A tryptophan in one of the target's helices marked the binding site, alongside a patch of aliphatic and aromatic side chains. The target was a bacterial Mu DNA binding I gamma subdomain domain-containing protein, and the binder was a 116-residue nanobody. All structures and binding effects here were predicted, and none was measured.

Target sequence: MAASIETRCNALEHGIKLIQGGTRADDAWSKAGKKYSISKATLYRWFQKVKGKPRKDWELLLSTNYKGSTTTAPFSEAAWTFYLKRYKEAGQPSLANAYEATLLEAGKRGWDVPSEATFRRRMNREGIARRTRYDEITLV

Starting nanobody, numbered sequentially along its chain: QVQLQESGGGLVQPGGSLRLSCAASGDISSFFFMGWYRQSPGKQRELVATIWSGGSTEHVYSVKGRFTISRENAKNAWYLQMNSLKPEDTGVYYCHALHGMYESSWGQGTQVTVSS

Folding the sequences together gives this model.
């Protein structure tokens, strides 16, 4: 059962309130994780979505696709290189599969990854041909 | 390693103003939030105001409209402007920052005394 938005907010708030009350940050996240049965890695990922924002904004921020913040979002060249490599590997993965693999790798590496639409627009702009059923899409 | 140092405290008459500074030594480029706290005689330390790295601020009700938290990135510093001071504002004021997800620091405190 996936944690509700309310539970995610409560877990993050618990950690933050402990820190504001003087608990060492590492201990605070361990305590919050134990209370809500959430791993510290999961708390880290949720906190990154709300960092820099007060509690009142968190329900909205956790309900949106953080990686899909597409306007002006940074676009790591390493993520782009990985995406293209993945798409061109043997086994002919789809563009969607390449993007999913890129999101997983970005979570491990800390890469900035925009929306899948942004990747596809870049392919069109750079003239990179799509495989199969071809596409009439002309690039450059 | 980040160290924080408060300054700007002192003795002031009711209705007066003070500006507290919190200076950081070390890298605070990754800070998430900073707070000003105060500890009045015989009481527990309490949060007074928070500034988040995105620029939003929050103040507790008892100081809203009188105190303003702010930051100046170029000087690695945060401030608390305190206006219309009252005797109940007397206490030791501390700054506290979460400057990495797992790293926070407290300053040593600066005394504020509001008395005629």
């Amino acid at each position: 059962m996936a944690a509700s938005i309310e539970t995610r907010c409560n877990a993050l708030e618990h950690g933050i309130k402990l820190i504001q009350g003087g608990t060492r940050a590492d201990d605070a996240w361990s305590k919050a994780g134990k209370k809500y049965s959430i791993s510290k890695a999961t708390l880290y990922r949720w906190f990154q979505k709300v960092k820099g924002k007060p509690r009142k904004d968190w329900e909205l921020l956790l309900s949106t696709n953080y990686k899909g913040s597409t306007t002006t979002a940074p676009f790591s060249e390493a993520a782009w290189t990985f995406y293209l490599k993945r798409y061109k590997e043997a086994g002919q993965p789809s563009l969607a599969n390449a993007y999913e693999a890129t999101l997983l790798e970005a979570g491990k590496r800390g890469w900035d990854v925009p929306s899948e639409a942004t990747f596809r627009r870049r392919m069109n702009r750079e003239g990179i041909a799509r495989r199969t059923r071809y596409d009439e899409i002309t690039l450059v | 390693q980040v160290q924080l140092q408060e300054s700007g405290g002192g003795l002031v008459q009711p209705g007066g103003s003070l500006r507290l500074s919190c200076a950081a030594s070390g890298d605070i480029s990754s800070f998430f939030f900073m707070g000003w706290y105060r500890q009045s005689p015989g009481k527990q330390r309490e949060l007074v105001a928070t500034i988040w790295s995105g620029g939003s601020t929050e103040h507790v009700y008892s100081v809203k409209g009188r105190f303003t938290i702010s930051r100046e990135n170029a000087k690695n510093a945060w401030y608390l402007q305190m206006n219309s001071l009252k005797p109940e504002d007397t206490g030791v004021y501390y700054c506290h920052a979460l400057h990495g997800m797992y790293e926070s620091s407290w300053g040593q405190g600066t005394q504020v005394t509001v008395s005629s």

A script chose the mutations, building each mutant on the best design so far, called the parent sequence.

The first mutant was F33V/G54N/E58Q/Y102V. Binder Phe33 had rested on target Ile16 and Gln20, Gly54 had formed a backbone hydrogen bond with target Gly52, Glu58 had touched target Pro54, and Tyr102 had lain against target Trp29 and Lys40. All told, this mutant was predicted to bind far more weakly, and it was dropped. It could not be placed reliably on the target. Trading two rings for valines may have removed too much surface, but no mutation was isolated.

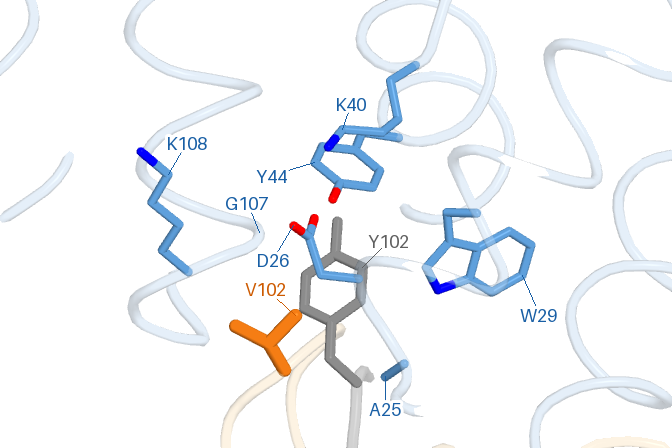
Y102V, with the old side chain in gray, the new one in orange and target residues including Trp29, Lys40 and Tyr44 in blue. In every panel, a dashed line is a polar contact in that particular model; a bond that most other predictions lack is treated as absent in the text.

S104T altered a CDR3 serine that only grazed target Ile19 and Ala25. The modelled interaction benefited, and the mutant became the parent sequence. Threonine touched the same pair just as lightly, but the nanobody shifted: Phe32 gained target Ile16 and Val50, Ser30 reached target Lys51, and contacts with target Gly22 and Gly52 were lost. The gain may have come from this reseating.

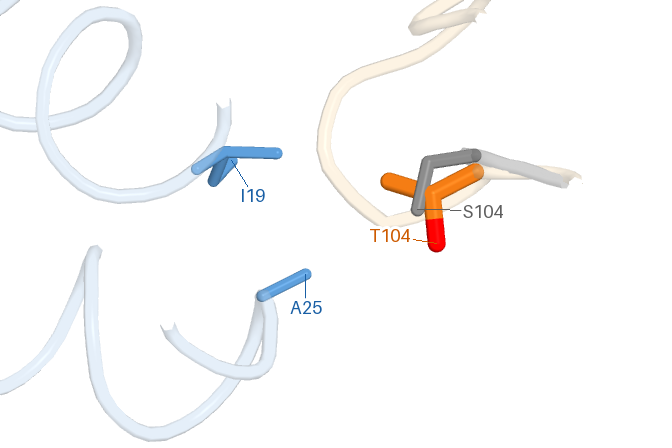
S104T beside target Ile19 and Ala25, with the old binder laid onto the new pose.

S30V replaced the CDR1 serine lying against target Lys51. With this mutation, the binder was expected to bind about equally well, so the parent sequence stood. Valine met the same lysine, suggesting that extra hydrophobic bulk had little to offer there.

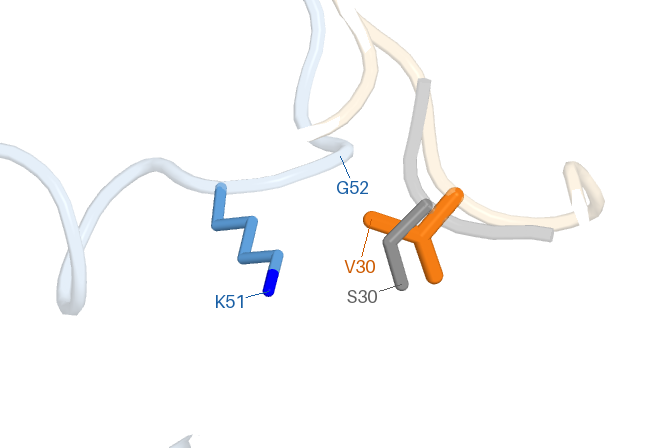
S30V beside target Lys51 and Gly52.

M101F changed a CDR3 methionine that sat among target Trp29, Leu43, Tyr44 and Phe47, with a backbone hydrogen bond to the tryptophan. In predicted binding, the mutant was superior to the parent sequence and replaced it. Phenylalanine kept all these contacts, and binder Phe32 gained target Gly52. A rigid, nonpolar ring probably filled this aromatic pocket better than a flexible chain.

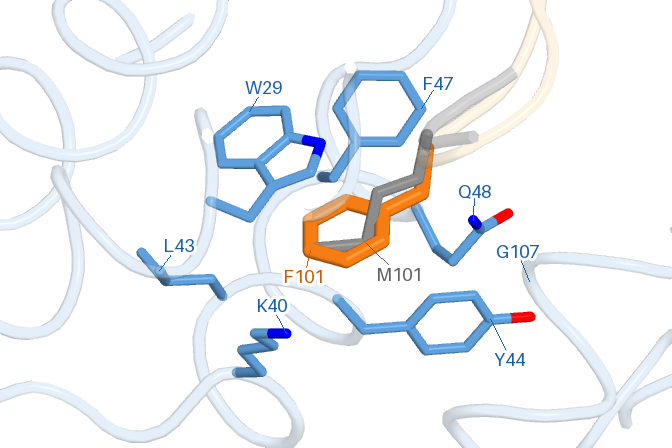
M101F among target Trp29, Leu43, Tyr44 and Phe47.

F33Y/W52H/S53N/Y102R spanned all three CDRs. In the updated parent model, Phe33 touched target Ile16, Ile19 and Gln20, and Trp52 touched target Ile16, Lys17 and Gln20. Ser53 skimmed the target's Gly52 to Pro54 loop, and Tyr102 met target Ala25, Asp26, Trp29 and Gly107. Overall, the mutant was computed to bind more weakly and was set aside. Tyr33 kept only target Gln20, His52 had no lasting partner, and Asn53 met target Gly52. Arg102 formed a salt bridge with target Asp26 but lay near target Lys40. Lost packing and repulsion between like charges may have outweighed the bridge.

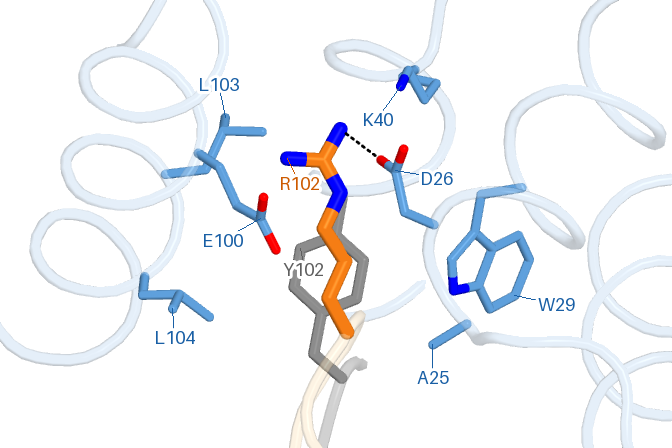
Y102R near target Asp26, Trp29 and Lys40.

E58I replaced a CDR2 glutamate that brushed target Lys17 and Gln20. The predicted interaction was essentially unaffected, and glutamate stayed. Isoleucine found no consistent partner, while contacts elsewhere were both gained and lost, so the position seemed peripheral.

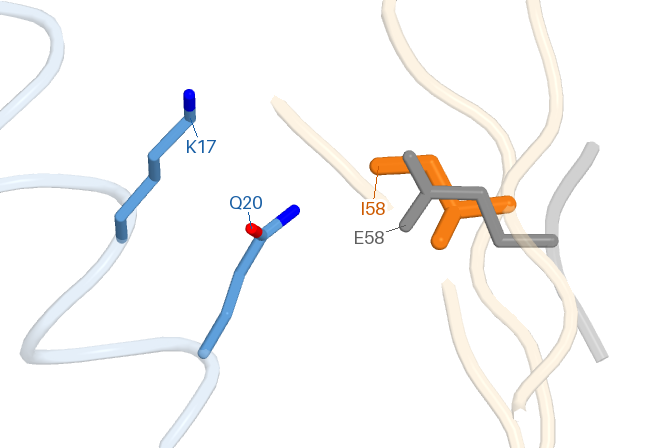
E58I near target Lys17 and Gln20.

S53N/G54Y/G100N/F101L altered CDR2 and CDR3. Binder Ser53 and Gly54 had skimmed the target loop around Pro54, Gly100 had grazed target Phe47 and Lys51, and Phe101 had filled the aromatic pocket. With these mutations, the binder was expected to bind far worse, and none was kept. Tyr54 settled on the target loop, but Leu101, though still hydrogen-bonded, stopped packing against target Trp29 and Leu43. Binder Phe32 and Phe33 also lost contacts. An underfilled pocket was one plausible cause, although leucine was not tested alone.

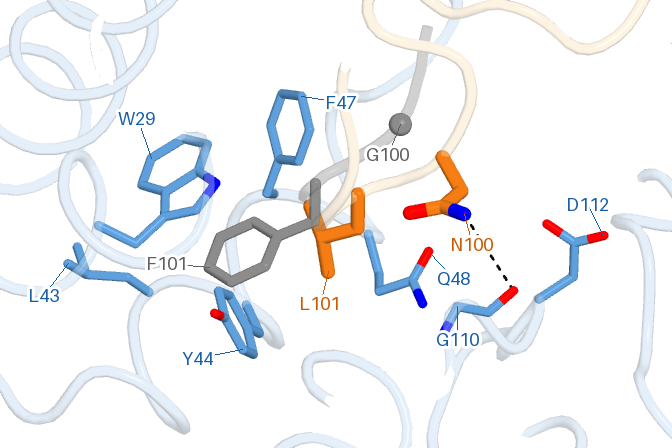
G100N/F101L with target Trp29, Leu43, Tyr44, Phe47, Gly110 and Asp112.

F33L changed the CDR1 ring resting on target Ile16, Ile19 and Gln20. In computed binding, it left the binder inferior to the parent sequence, which was retained. Leucine only brushed target Ile16 and Gln20. It apparently lacked the ring's reach, and a new hydrogen bond from binder Ser53 to the backbone of target Gly52 did not compensate.

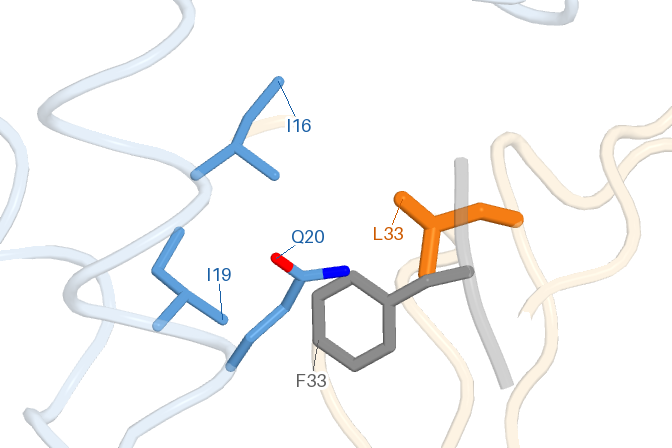
F33L beside target Ile16, Ile19 and Gln20.

F101Y added a hydroxyl to the ring held among target Trp29, Leu43, Tyr44 and Phe47. All told, the mutant was predicted to bind far more weakly and was discarded. Tyr101 left the pocket for target Gln48 and lost the backbone hydrogen bond, while binder Tyr102 traded target Trp29 for Tyr44. The pocket presumably offered neither room nor a partner for a buried hydroxyl.

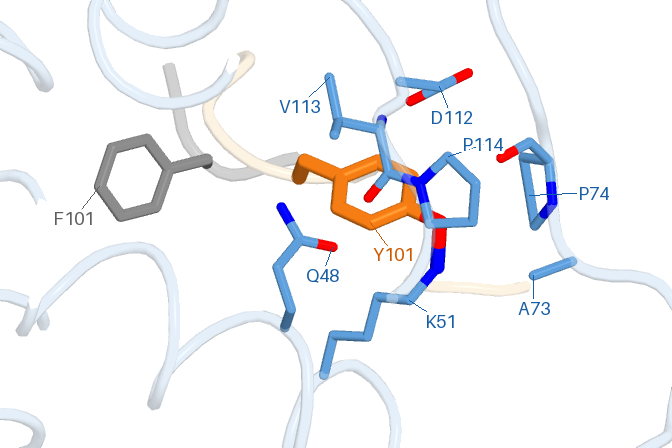
F101Y with target Gln48, Lys51 and Asp112, the old binder laid onto the new pose.

L98I moved the branch point of a CDR3 side chain lying on target Ile16 and Ile19. The modelled interaction suffered, so leucine stayed. Ile98 kept only target Ile19, which binder Phe33 no longer reached, and binder Thr50 lost a hydrogen bond to target Gln20. Branching nearer the backbone may have disturbed the packing of this particular set of neighbours.

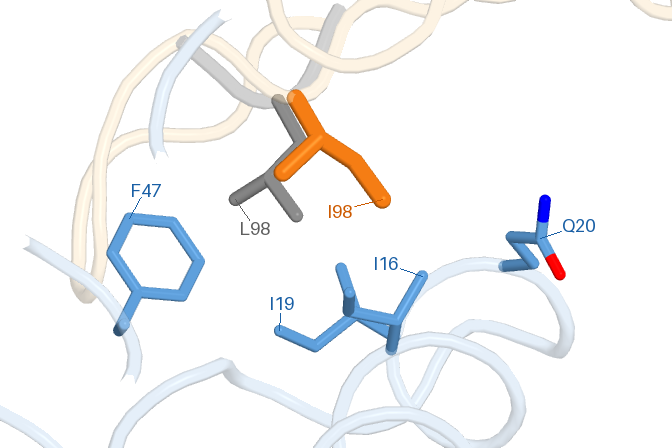
L98I among target Ile16, Ile19, Gln20 and Phe47.

S30R/F33L/W52Y/Y102F involved every CDR. Ser30 had shared a backbone hydrogen bond with target Gly52, Phe33 and Trp52 had leaned on the target helix bearing Ile16 and Gln20, and Tyr102 had met target Ala25, Asp26, Trp29 and Gly107. With these mutations, the binder was predicted to bind better, and all four entered the parent sequence. Arg30 reached target Gly110, and Tyr52 lay along target Gly52, Lys53 and Pro54. Phe102 gave up target Ala25 but added Lys40 and Leu104. Leu33 made only glancing contact, and hydrogen bonds to target Gln20 were lost. Since F33L alone had been unfavorable, the others probably offset it or changed its setting, though none could be credited individually.

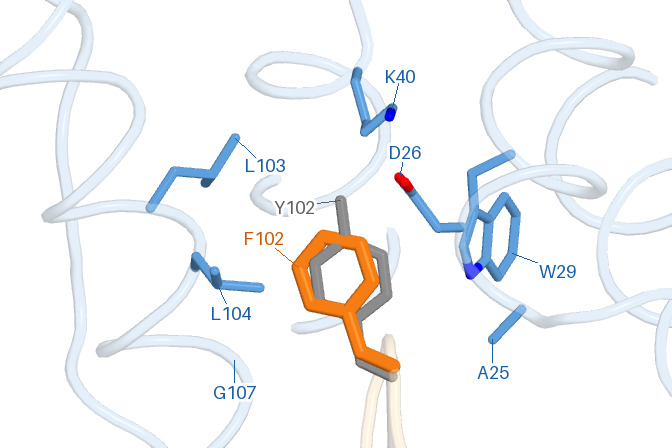
Y102F among target Asp26, Trp29, Lys40, Leu104 and Gly107.

S53G removed a CDR2 side chain in faint contact with target Lys51 and Gly52. In predicted binding, the mutant was on par with the parent sequence and was not adopted. Glycine still grazed target Gly52, and binder Arg30 lost target Gly110. Neither that contact nor the serine seemed to matter much.

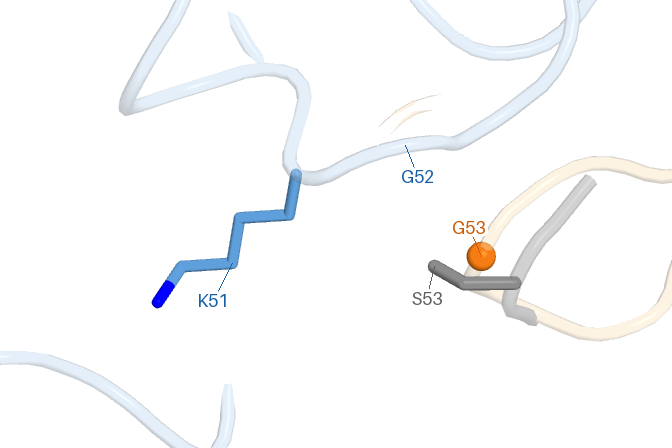
S53G beside target Lys51 and Gly52.

L98Q put an amide where leucine now rested on target Ile19 and Phe47. Overall, the mutant was computed to bind far more weakly and was dropped. No dependable bound arrangement emerged. A likely reason was the cost of burying a polar group against two nonpolar side chains.

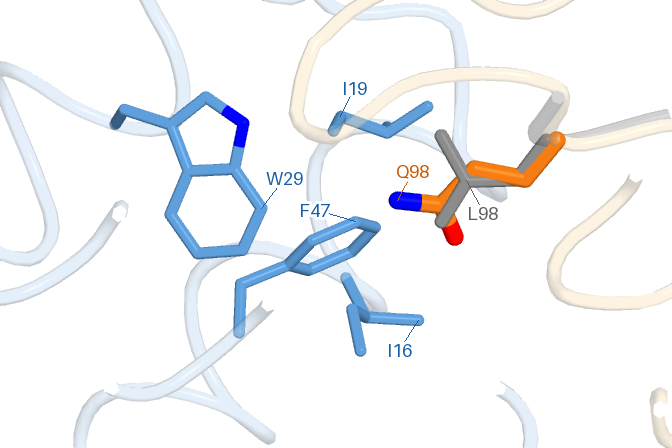
L98Q laid onto the earlier design's pose, with target Ile16, Ile19, Trp29 and Phe47.

L98I was then made in the current parent sequence, replacing the same leucine on target Ile19 and Phe47. The predicted interaction benefited, and the mutation was carried forward. Isoleucine touched the same two residues, so the contacts did not explain the gain. The four mutations adopted since its earlier test, including F33L facing the same target helix, may have changed which shape fitted best.

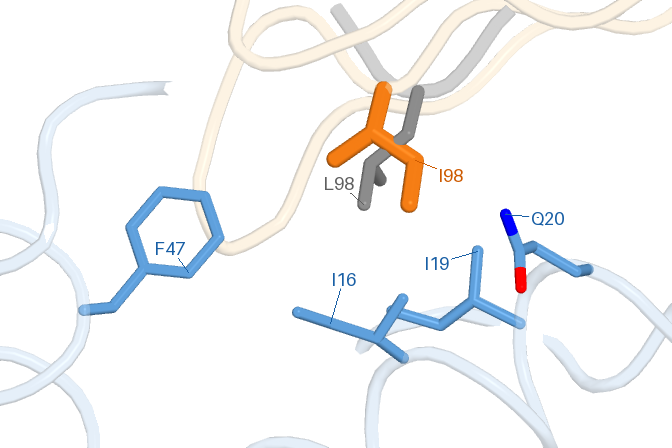
L98I beside target Ile16, Ile19, Gln20 and Phe47.

G100R replaced a CDR3 glycine that lightly touched target Phe47. With this mutation, the binder was expected to bind far worse, and glycine was retained. Arginine hydrogen-bonded to the backbone of target Lys108 and lay against target Arg109 and Gly110, while binder Phe32 lost target Trp58. The loop may have needed glycine's flexibility, or the positive charge may have sat poorly beside basic residues.

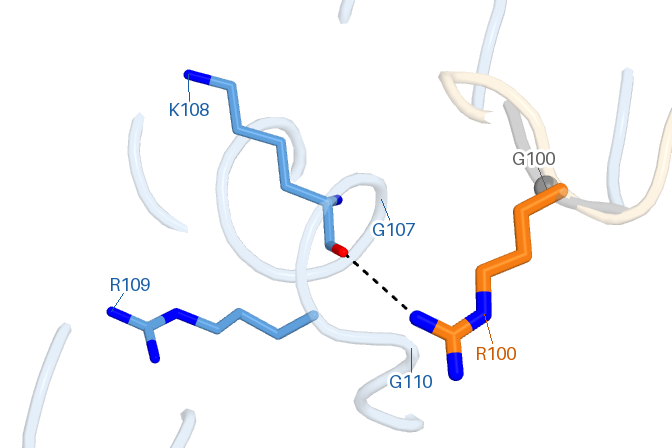
G100R beside target Gly107, Lys108, Arg109 and Gly110.

The best design carried S30R/F33L/W52Y/L98I/M101F/Y102F/S104T. It was predicted to bind far better than the starting nanobody, with a confidently modelled interface.

Final sequence: QVQLQESGGGLVQPGGSLRLSCAASGDISRFFLMGWYRQSPGKQRELVATIYSGGSTEHVYSVKGRFTISRENAKNAWYLQMNSLKPEDTGVYYCHAIHGFFETSWGQGTQVTVSS

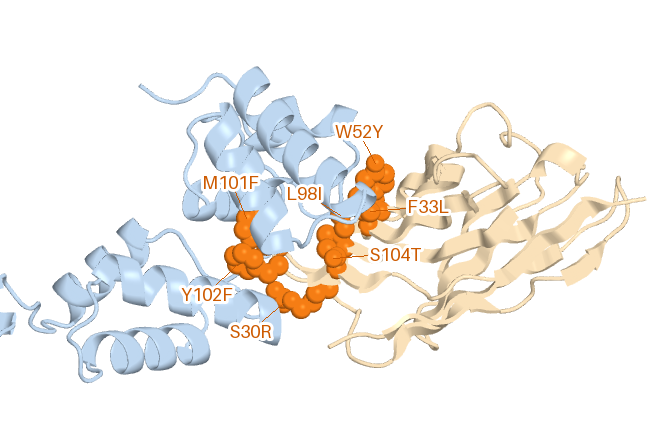
The final complex, with the target in pale blue, the binder in pale orange and side chains that differ from the start as orange spheres.

The predictions favored a largely nonpolar interface built around CDR3. Binder position 101 did best with phenylalanine in the pocket formed by target Trp29, Leu43, Tyr44 and Phe47, its backbone hydrogen-bonded to the tryptophan. Position 98 called for an aliphatic side chain against target Ile19 and Phe47, with the choice of leucine or isoleucine depending on the rest of the binder. Phe32, never mutated, covered target Ile16, Phe47, Val50, Lys51 and Trp58, and threonine was preferred to serine at binder position 104, beside target Ile19.

Around this core, the favored design placed Phe102 against target Asp26, Lys40 and Leu104, Tyr52 along the target's Gly52 to Pro54 loop, and Arg30 in a salt bridge with target Asp112, although these were only tested together. Framework Tyr37 and Trp106 rested on target Gln20. The single mutations at binder positions 30, 53 and 58 made little difference. The predictions argued against a hydroxyl on the ring at 101, glutamine at 98, arginine in place of Gly100, and shrinking Phe33 to leucine without accompanying changes.